Side-chain replacements in an antibody Fv against a nucleoside diphosphate kinase regulator

The site on the nucleoside diphosphate kinase regulator from Pseudomonadota posed a problem of mixed chemistry. Hydrophobic side chains lay among acidic and basic ones, so an antibody had to cover nonpolar surface without stranding charges away from water. None of these binders was made or assayed, and all structures and outcomes were computed.

Target sequence: MNEIRRDLAPAITLGRADHTKLNALAMAGLERMPDLADRLLEELERAKVVADEKLPEGVVRMGSSITYVTNEGKEQTVTLVYPADADIEAGRVSVMTPIGTALVGLKAGQSITWRDRADRRHKLTVVSVLAPQVA

Starting Fv: VH: EVQLVQSGAEVKKPGESLKISCKGSGYTFTKHDIGWVRQMPGKGLEWMGIIDPKTSKTRYSPSFQGQVTISADKSITTAYLQWSSLKASDTAMYYCARTAILNILSYWGQGTLVTVSS VL: DIVMTQTPLSSPVTLGQPASISCRSSQSVVDWLEYTRLSWLQQRPGQPPRLLIYDEMNRYSGVPDRFSGSGAGTDFTLKISRVEAEDVGVYYCMQMVSDPYTFGGGTKVEIK

Here is the predicted structure of the unmutated complex.
């Protein structure tokens, strides 16, 4: 049986506000989406939490616009949002989706690698991160 | 807003060539793939293929590989479906559809009816 | 090819009553990013298809909340909680995980 295999990356870095809200969201999602909620909770438990004003530039946070590329060369730009604000046509992707959960806390230049069931390698590389705009 | 406007209905004879168009507007054309879908009279939907307008890379359903050509001209934000020699069995409604992120066909053109008869 | 099998072929429904449409895939429609690539489309008479549900259960923008999608394994369901006159048409499931992308054969919803 071929397993999906991810890189063992260092703990992600999150601002305190996002960490608190994402914890509440993941706990609320345990009944409806247990696999995603569990994965998010595992990442949150090992996350490095910093004061919001100390979160480095280029780190994906809630509201960030992220440009990433796959190993097939497809470039996409998404905005990471909470579920209520999701809009696939505007490129707003919920954190409670597979791609959204994978992107939270990454930084520009960082890659995530998986192997599919046919043992083919898939790679997603963060090209750029734009911080959320202040209203 | 986002629109996909297809060329008008066509009445053709077997053996003739044909190129139908799908013009996209209201979005950045090169950031979204365009797919083509066939619906034969009274039948369901069949995926024909898809093009990435940025790179011109195409993928075809095996049932349509070698039967049609999918292309795009990004300077006029238009995708095309083309036959070199039409058959009566090509009589159908043809739709273009644009992807959202992650390969979801979210916007659809109005369709182009192609009738091929002797 | 992934075969998408829809049942029933026709679903006559009394106005205001629910409708339920089933779709079964011949193999997994979960992609390498773990998205379930199952969409539901509506085609009203004389109109192009319209996206209702993407990724198994997500309602597309502008789709009324009486439409819902669910699934378990390779079995998927579209439900209309209270059928209205404008819901008449043919409904298709579609997978976009593996080439060639494939549709179910369609389910006609009509008012009886």
């Amino acid at each position: 049986m071929n397993e999906i295999r991810r890189d063992l990356a260092p703990a992600i870095t999150l601002g305190r506000a996002d960490h608190t809200k994402l914890n509440a969201l993941a706990m609320a999602g345990l009944e409806r989406m247990p696999d995603l909620a569990d994965r998010l909770l595992e990442e949150l438990e090992r996350a490095k939490v910093v004061a919001d004003e100390k979160l480095p530039e280029g780190v994906v946070r809630m509201g960030s616009s992220i440009t990433y590329v796959t190993n097939e060369g497809k470039e996409q730009t998404v905005t990471l949002v909470y579920p209520a604000d999701a809009d696939i046509e505007a490129g707003r992707v919920s954190v409670m989706t597979p791609i959204g959960t994978a992107l939270v806390g990454l930084k520009a230049g960082q890659s995530i690698t998986w192997r599919d069931r046919a043992d083919r390698r898939h790679k997603l590389t963060v090209v750029s991160v734009l911080a959320p705009q202040v209203a | 807003e986002v629109q996909l406007v297809q060329s008008g209905a066509e009445v053709k004879k077997p053996g003739e060539s044909l190129k139908i168009s799908c013009k996209g507007s209201g979005y950045t054309f090169t950031k979204h793939d365009i797919g083509w879908v066939r619906q034969m009279p009274g039948k369901g939907l069949e995926w024909m293929g898809i093009i990435d307008p940025k790179t011109s890379k195409t993928r075809y359903s095996p049932s349509f590989q070698g039967q049609v050509t999918i292309s795009a001209d990004k300077s006029i934000t238009t995708a095309y479906l083309q036959w070199s020699s039409l058959k009566a069995s090509d009589t159908a409604m043809y739709y273009c559809a644009r992807t959202a992120i992650l390969n979801i066909l979210s916007y659809w053109g109005q369709g182009t009816l192609v009738t091929v008869s002797s | 090819d992934i075969v998408m099998t829809q049942t029933p072929l026709s679903s006559p429904v009394t106005l205001g009553q629910p409708a339920s449409i089933s779709c079964r895939s011949s193999q997994s429609v979960v992609d390498w990013l773990e998205y379930t690539r199952l969409s539901w489309l509506q085609q009203r008479p004389g109109q192009p298809p319209r996206l209702l549900i993407y990724d198994e259960m997500n309602r597309y923008s502008g789709v009324p909340d009486r439409f819902s999608g669910s699934g378990a394994g390779t079995d998927f369901t579209l439900k209309i909680s209270r059928v209205e006159a404008e819901d008449v048409g043919v409904y298709y499931c579609m997978q976009m995980v593996s080439d060639p992308y494939t549709f179910g054969g369609g389910t006609k919803v009509e008012i009886k």

Numbering ran sequentially along each chain, not by an antibody scheme. Binder residues are marked heavy or light, and all others belong to the target. Each trial altered the best design so far, called the template, and was compared with it.

Trial 1 combined I to A at heavy position 101 with L to A at light position 33, and the variant underperformed in silico. Heavy I101 had rested against target V78 and I88, and light L33 against W114. The variant could not be placed reliably on the target. Lost hydrophobic contact was a plausible cause, though neither replacement could be blamed alone.

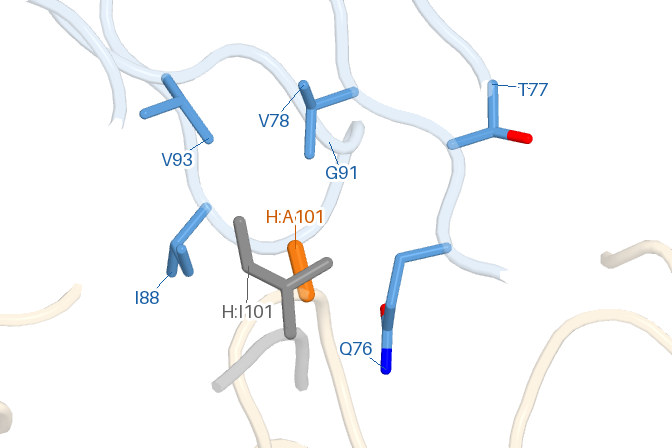
I to A at heavy position 101 (old side chain gray, new orange), with target V78 and I88 (blue). Here and below, any dashes link polar atoms that lie close in one sampled model; only those that persist from model to model count as bonds in the text.

Trial 2, K to N at heavy position 54, left predicted binding about the same. The lysine had formed a salt bridge with target E75, whereas asparagine found no lasting partner. The bridge apparently contributed little, as is common when water competes for both charges.

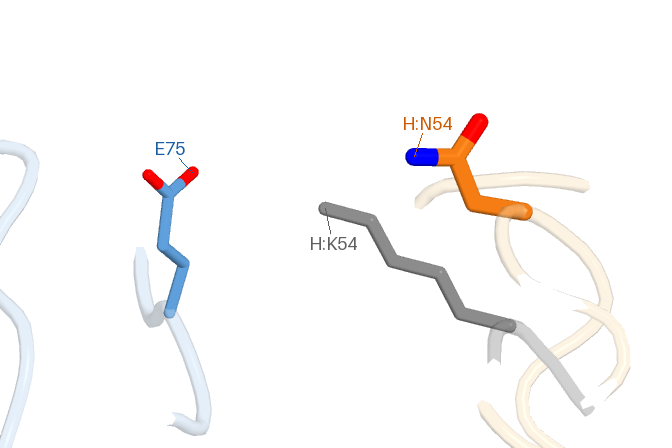
K to N at heavy position 54, with target E75.

Trial 3 paired L to G at heavy position 102 with E to S at light position 34, and roughly matched the template in silico. Heavy L102 had only grazed target Y68, Q76 and I99, and glycine made no persistent contact. Light S34 still lay against P98 but lacked the glutamate's contact with I4 and salt bridge to R39. Both original side chains seemed dispensable here.

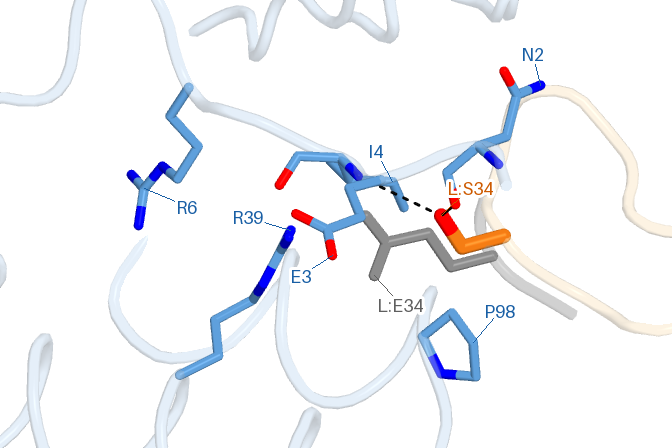
E to S at light position 34, with target I4, R39 and P98.

With R to K at heavy position 98, the design in trial 4 was expected to be a far stronger binder, and it became the template. Both side chains formed a salt bridge with target E89. Meanwhile heavy I101 gained contact with G91 and V93, and heavy Y107 lost its contact with E89. Lysine's compact charged group may have preserved the ion pair while letting CDR-H3 settle more fully onto the neighboring nonpolar patch.

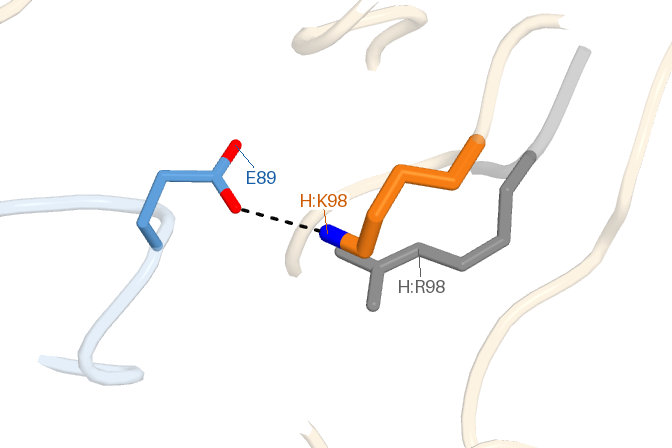
R to K at heavy position 98, with target E89.

In trial 5, I to L at heavy position 101 gave what was expected to be a weaker binder. Leucine retained target V78, I88 and V93 and added a hydrogen bond between its backbone and that of I88. However, it lost G91, and heavy L102 lost I99. Since the two residues are isomers, the position of the branch probably mattered more than hydrophobicity.

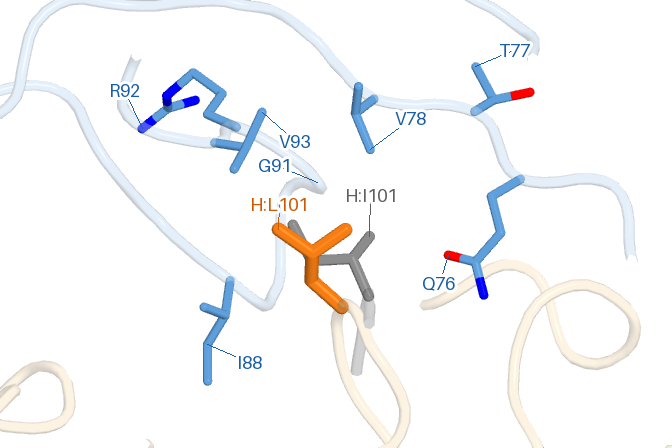
I to L at heavy position 101, with target V78, I88, G91 and V93.

Trial 6, A to L at heavy position 100, underperformed by a wide margin in silico. The alanine methyl group had sat against target I88, and no dependable binding arrangement emerged for the variant. There was probably too little room for leucine.

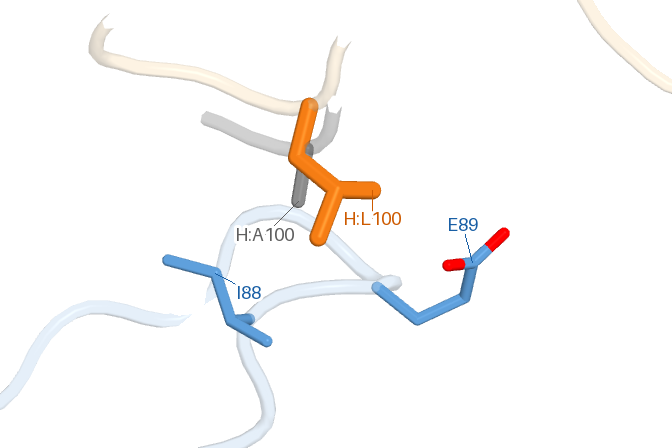
A to L at heavy position 100, with target I88 and E89.

Trial 7 introduced E to G at light position 34, with little change in predicted binding. Glycine gave up the salt bridge to target R39 and only brushed I4 and P98, where glutamate had packed. Light L33 gained contact with I99, so the losses were perhaps either minor or offset.

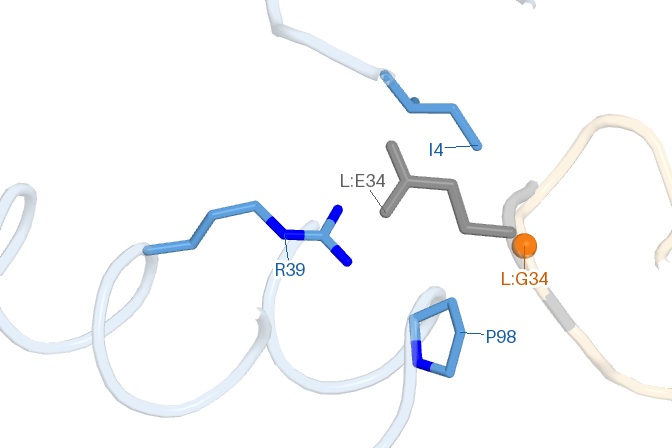
E to G at light position 34, with target I4, R39 and P98.

After Y to L at light position 60, the trial 8 variant underperformed in silico. Tyrosine had covered target I88 and E89 and hydrogen-bonded to the latter, while leucine reached only I88. This boundary between nonpolar and charged surface appeared to suit a ring bearing a hydroxyl group.

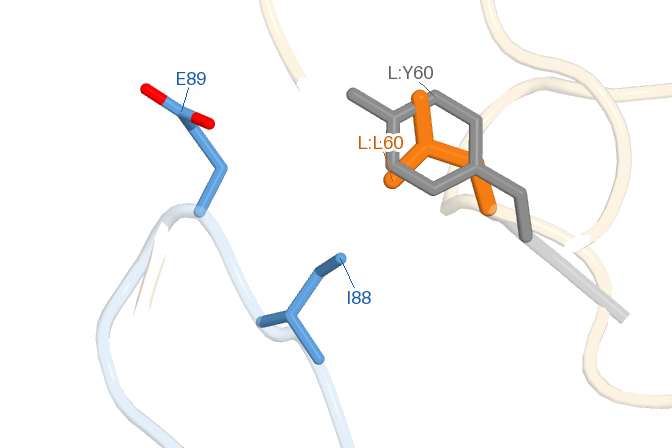
Y to L at light position 60, with target I88 and E89.

Trial 9 joined I to M at heavy position 101 with V to Y at light position 30, and the result was expected to be a weaker binder. Methionine kept target V78 and V93 but lost I88 and G91, and heavy L102 lost I99. Light Y30 leaned on R117, which valine had scarcely reached, and light E34 switched its salt bridge from R39 to R117. A poorer fit of the flexible methionine was plausible, but the replacements were not tested separately.

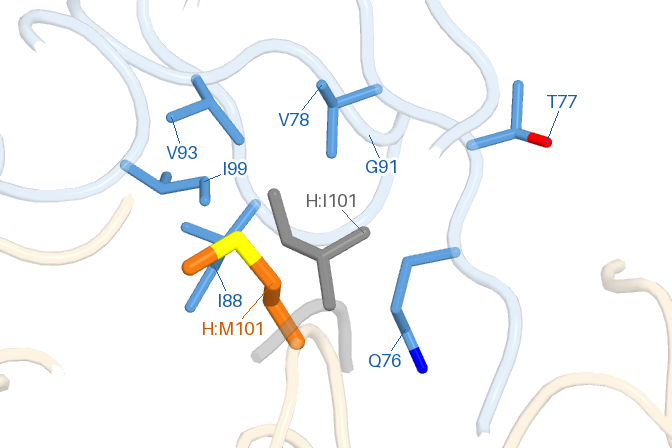
I to M at heavy position 101, with target V78, I88, G91 and V93.

Trial 10, Y to D at light position 35, performed on a par with the template in silico. Tyrosine had lain across target T97, P98 and I99 and hydrogen-bonded to the I99 backbone. Aspartate kept only P98, while light L33 picked up I99. Despite its broad footprint, the ring seemed to offer little net benefit.

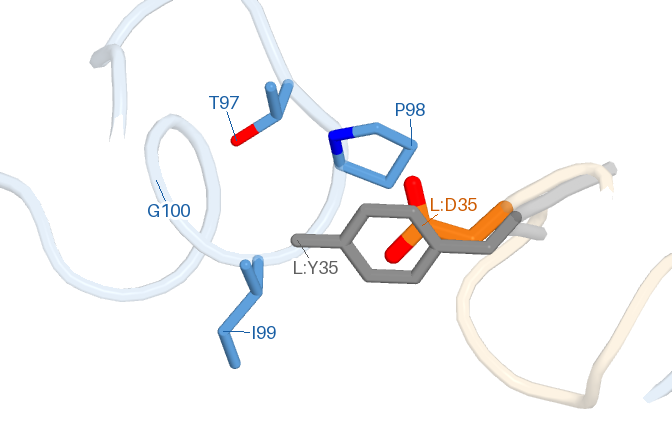
Y to D at light position 35, with target T97, P98 and I99.

Trial 11 combined I to V at heavy position 101 with L to I at heavy position 105. The pair outperformed the template in silico and was carried forward. Valine preserved the contacts with target V78, I88, G91 and V93, and heavy L102 gained V93. Neither residue at heavy position 105 engaged the target steadily. Valine shares isoleucine's branch next to the backbone, which alanine, leucine and methionine lack, and this shape may have suited the patch. The gain could also have come indirectly from heavy I105.

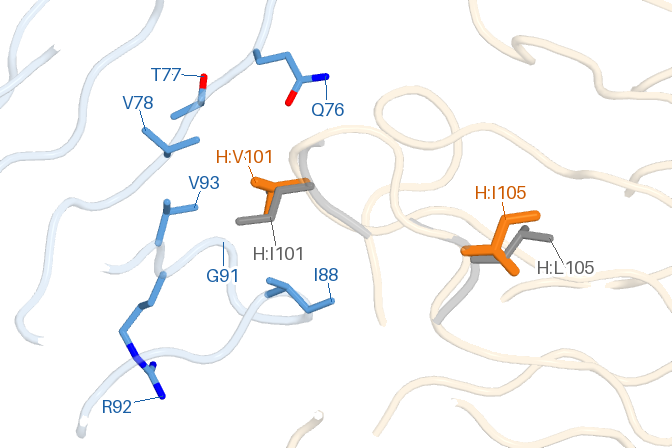
I to V at heavy position 101 and L to I at heavy position 105, with target V78, I88, G91 and V93.

With S to R at heavy position 106, the trial 12 design was expected to be a much weaker binder. Serine had hydrogen-bonded to target E89, and the variant's position on the target was uncertain. Although arginine could in principle pair with glutamate, its bulk probably did not fit where heavy K98 already supplied a positive charge.

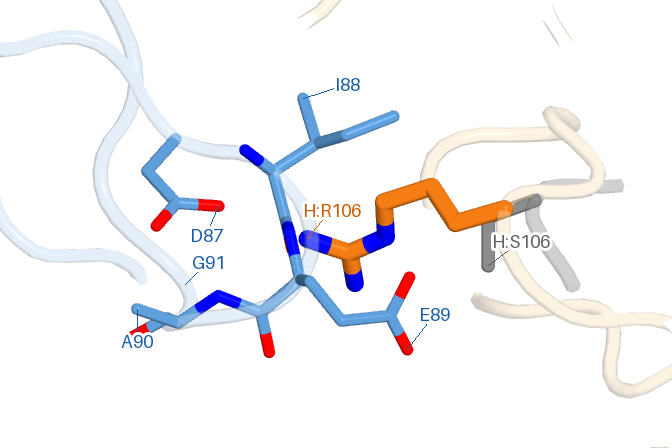
S to R at heavy position 106, superimposed on the template's pose, with target D87, I88 and E89.

In trial 13, E to D at light position 34 made no appreciable difference in silico. The shorter acid only skimmed target N2, E3, I4, R39 and P98, giving up the glutamate's packing and its salt bridge to R39. That ion pair again appeared unnecessary.

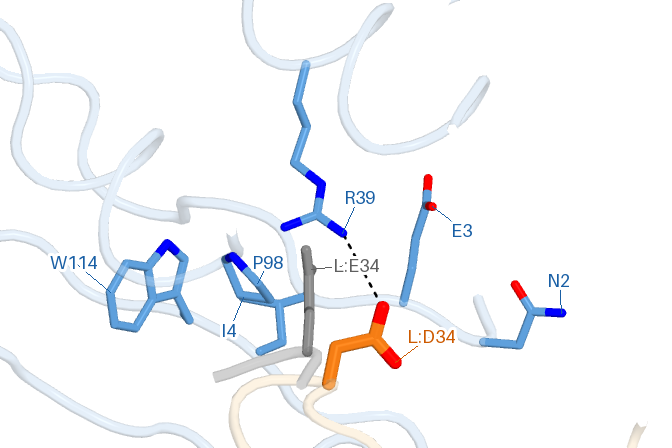
E to D at light position 34, with target I4, R39 and P98.

Trial 14, Y to S at light position 35, outperformed the template in silico and took its place. Tyrosine had spanned target T97, P98 and I99, with hydrogen bonds to T97 and the I99 backbone. Serine made only glancing contact with P98 and I99, and light V30 gained I4. The contacts did not readily explain the improvement. A small residue may have eased the fit of CDR-L1, a benefit that aspartate's charge could have cancelled.

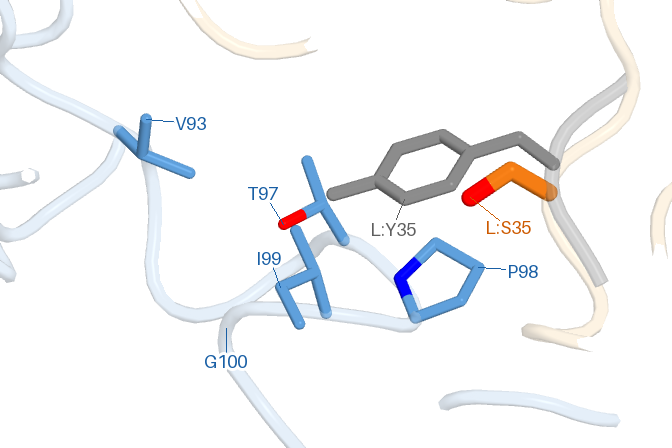
Y to S at light position 35, with target T97, P98 and I99.

Trial 15 applied E to G at light position 34 to this template, and predicted binding was essentially unchanged. Glutamate had by then packed only against target I4, and glycine made faint contact with R39 and P98. Light L33 gained contact with P98 and a backbone hydrogen bond to R39. Light V30 lost I4, which cast doubt on that contact as the source of the preceding gain.

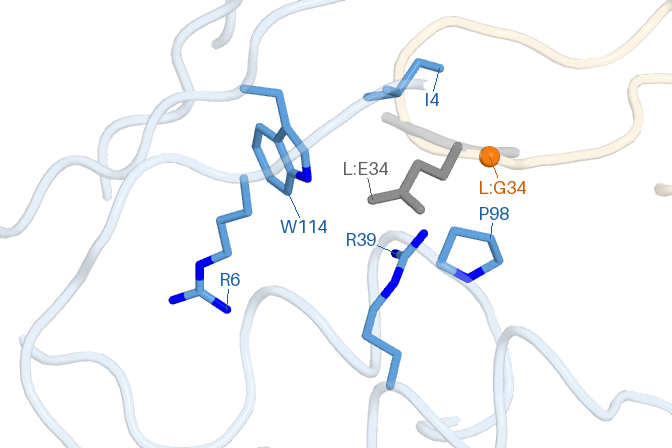
E to G at light position 34, with target I4, R39 and P98.

The best design overall was that of trial 14, which was expected to be a far stronger binder than the starting Fv. It carried R to K at heavy position 98, I to V at heavy position 101, L to I at heavy position 105, and Y to S at light position 35.

Final Fv: VH: EVQLVQSGAEVKKPGESLKISCKGSGYTFTKHDIGWVRQMPGKGLEWMGIIDPKTSKTRYSPSFQGQVTISADKSITTAYLQWSSLKASDTAMYYCAKTAVLNIISYWGQGTLVTVSS VL: DIVMTQTPLSSPVTLGQPASISCRSSQSVVDWLESTRLSWLQQRPGQPPRLLIYDEMNRYSGVPDRFSGSGAGTDFTLKISRVEAEDVGVYYCMQMVSDPYTFGGGTKVEIK

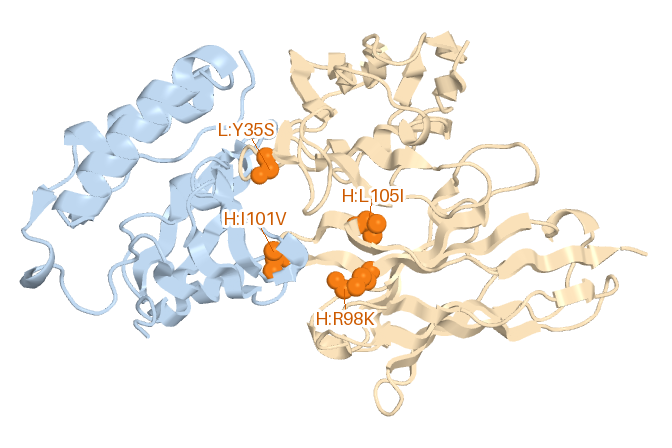
The final complex, with the target pale blue, the binder pale orange and the replaced side chains as orange spheres.

The predictions favored an interface centered on target I88 and E89. Around E89, they preferred lysine to arginine at heavy position 98, a small hydrogen-bonding serine at heavy position 106, and tyrosine at light position 60. On the nonpolar patch around I88, they favored alanine at heavy position 100 and a beta-branched residue at heavy position 101, with valine best when accompanied by heavy I105. Bulky replacements at heavy positions 100 and 106 were the clearest things to avoid.

Near target P98 and I99, the predictions favored a small neutral residue at light position 35, and they were largely indifferent to the salt bridges from heavy position 54 and light position 34. Heavy D33 and D52 paired with target K74, and light W32 lay against T70, W114 and H122, in both the starting and final models, but these positions were never varied and their importance remained untested.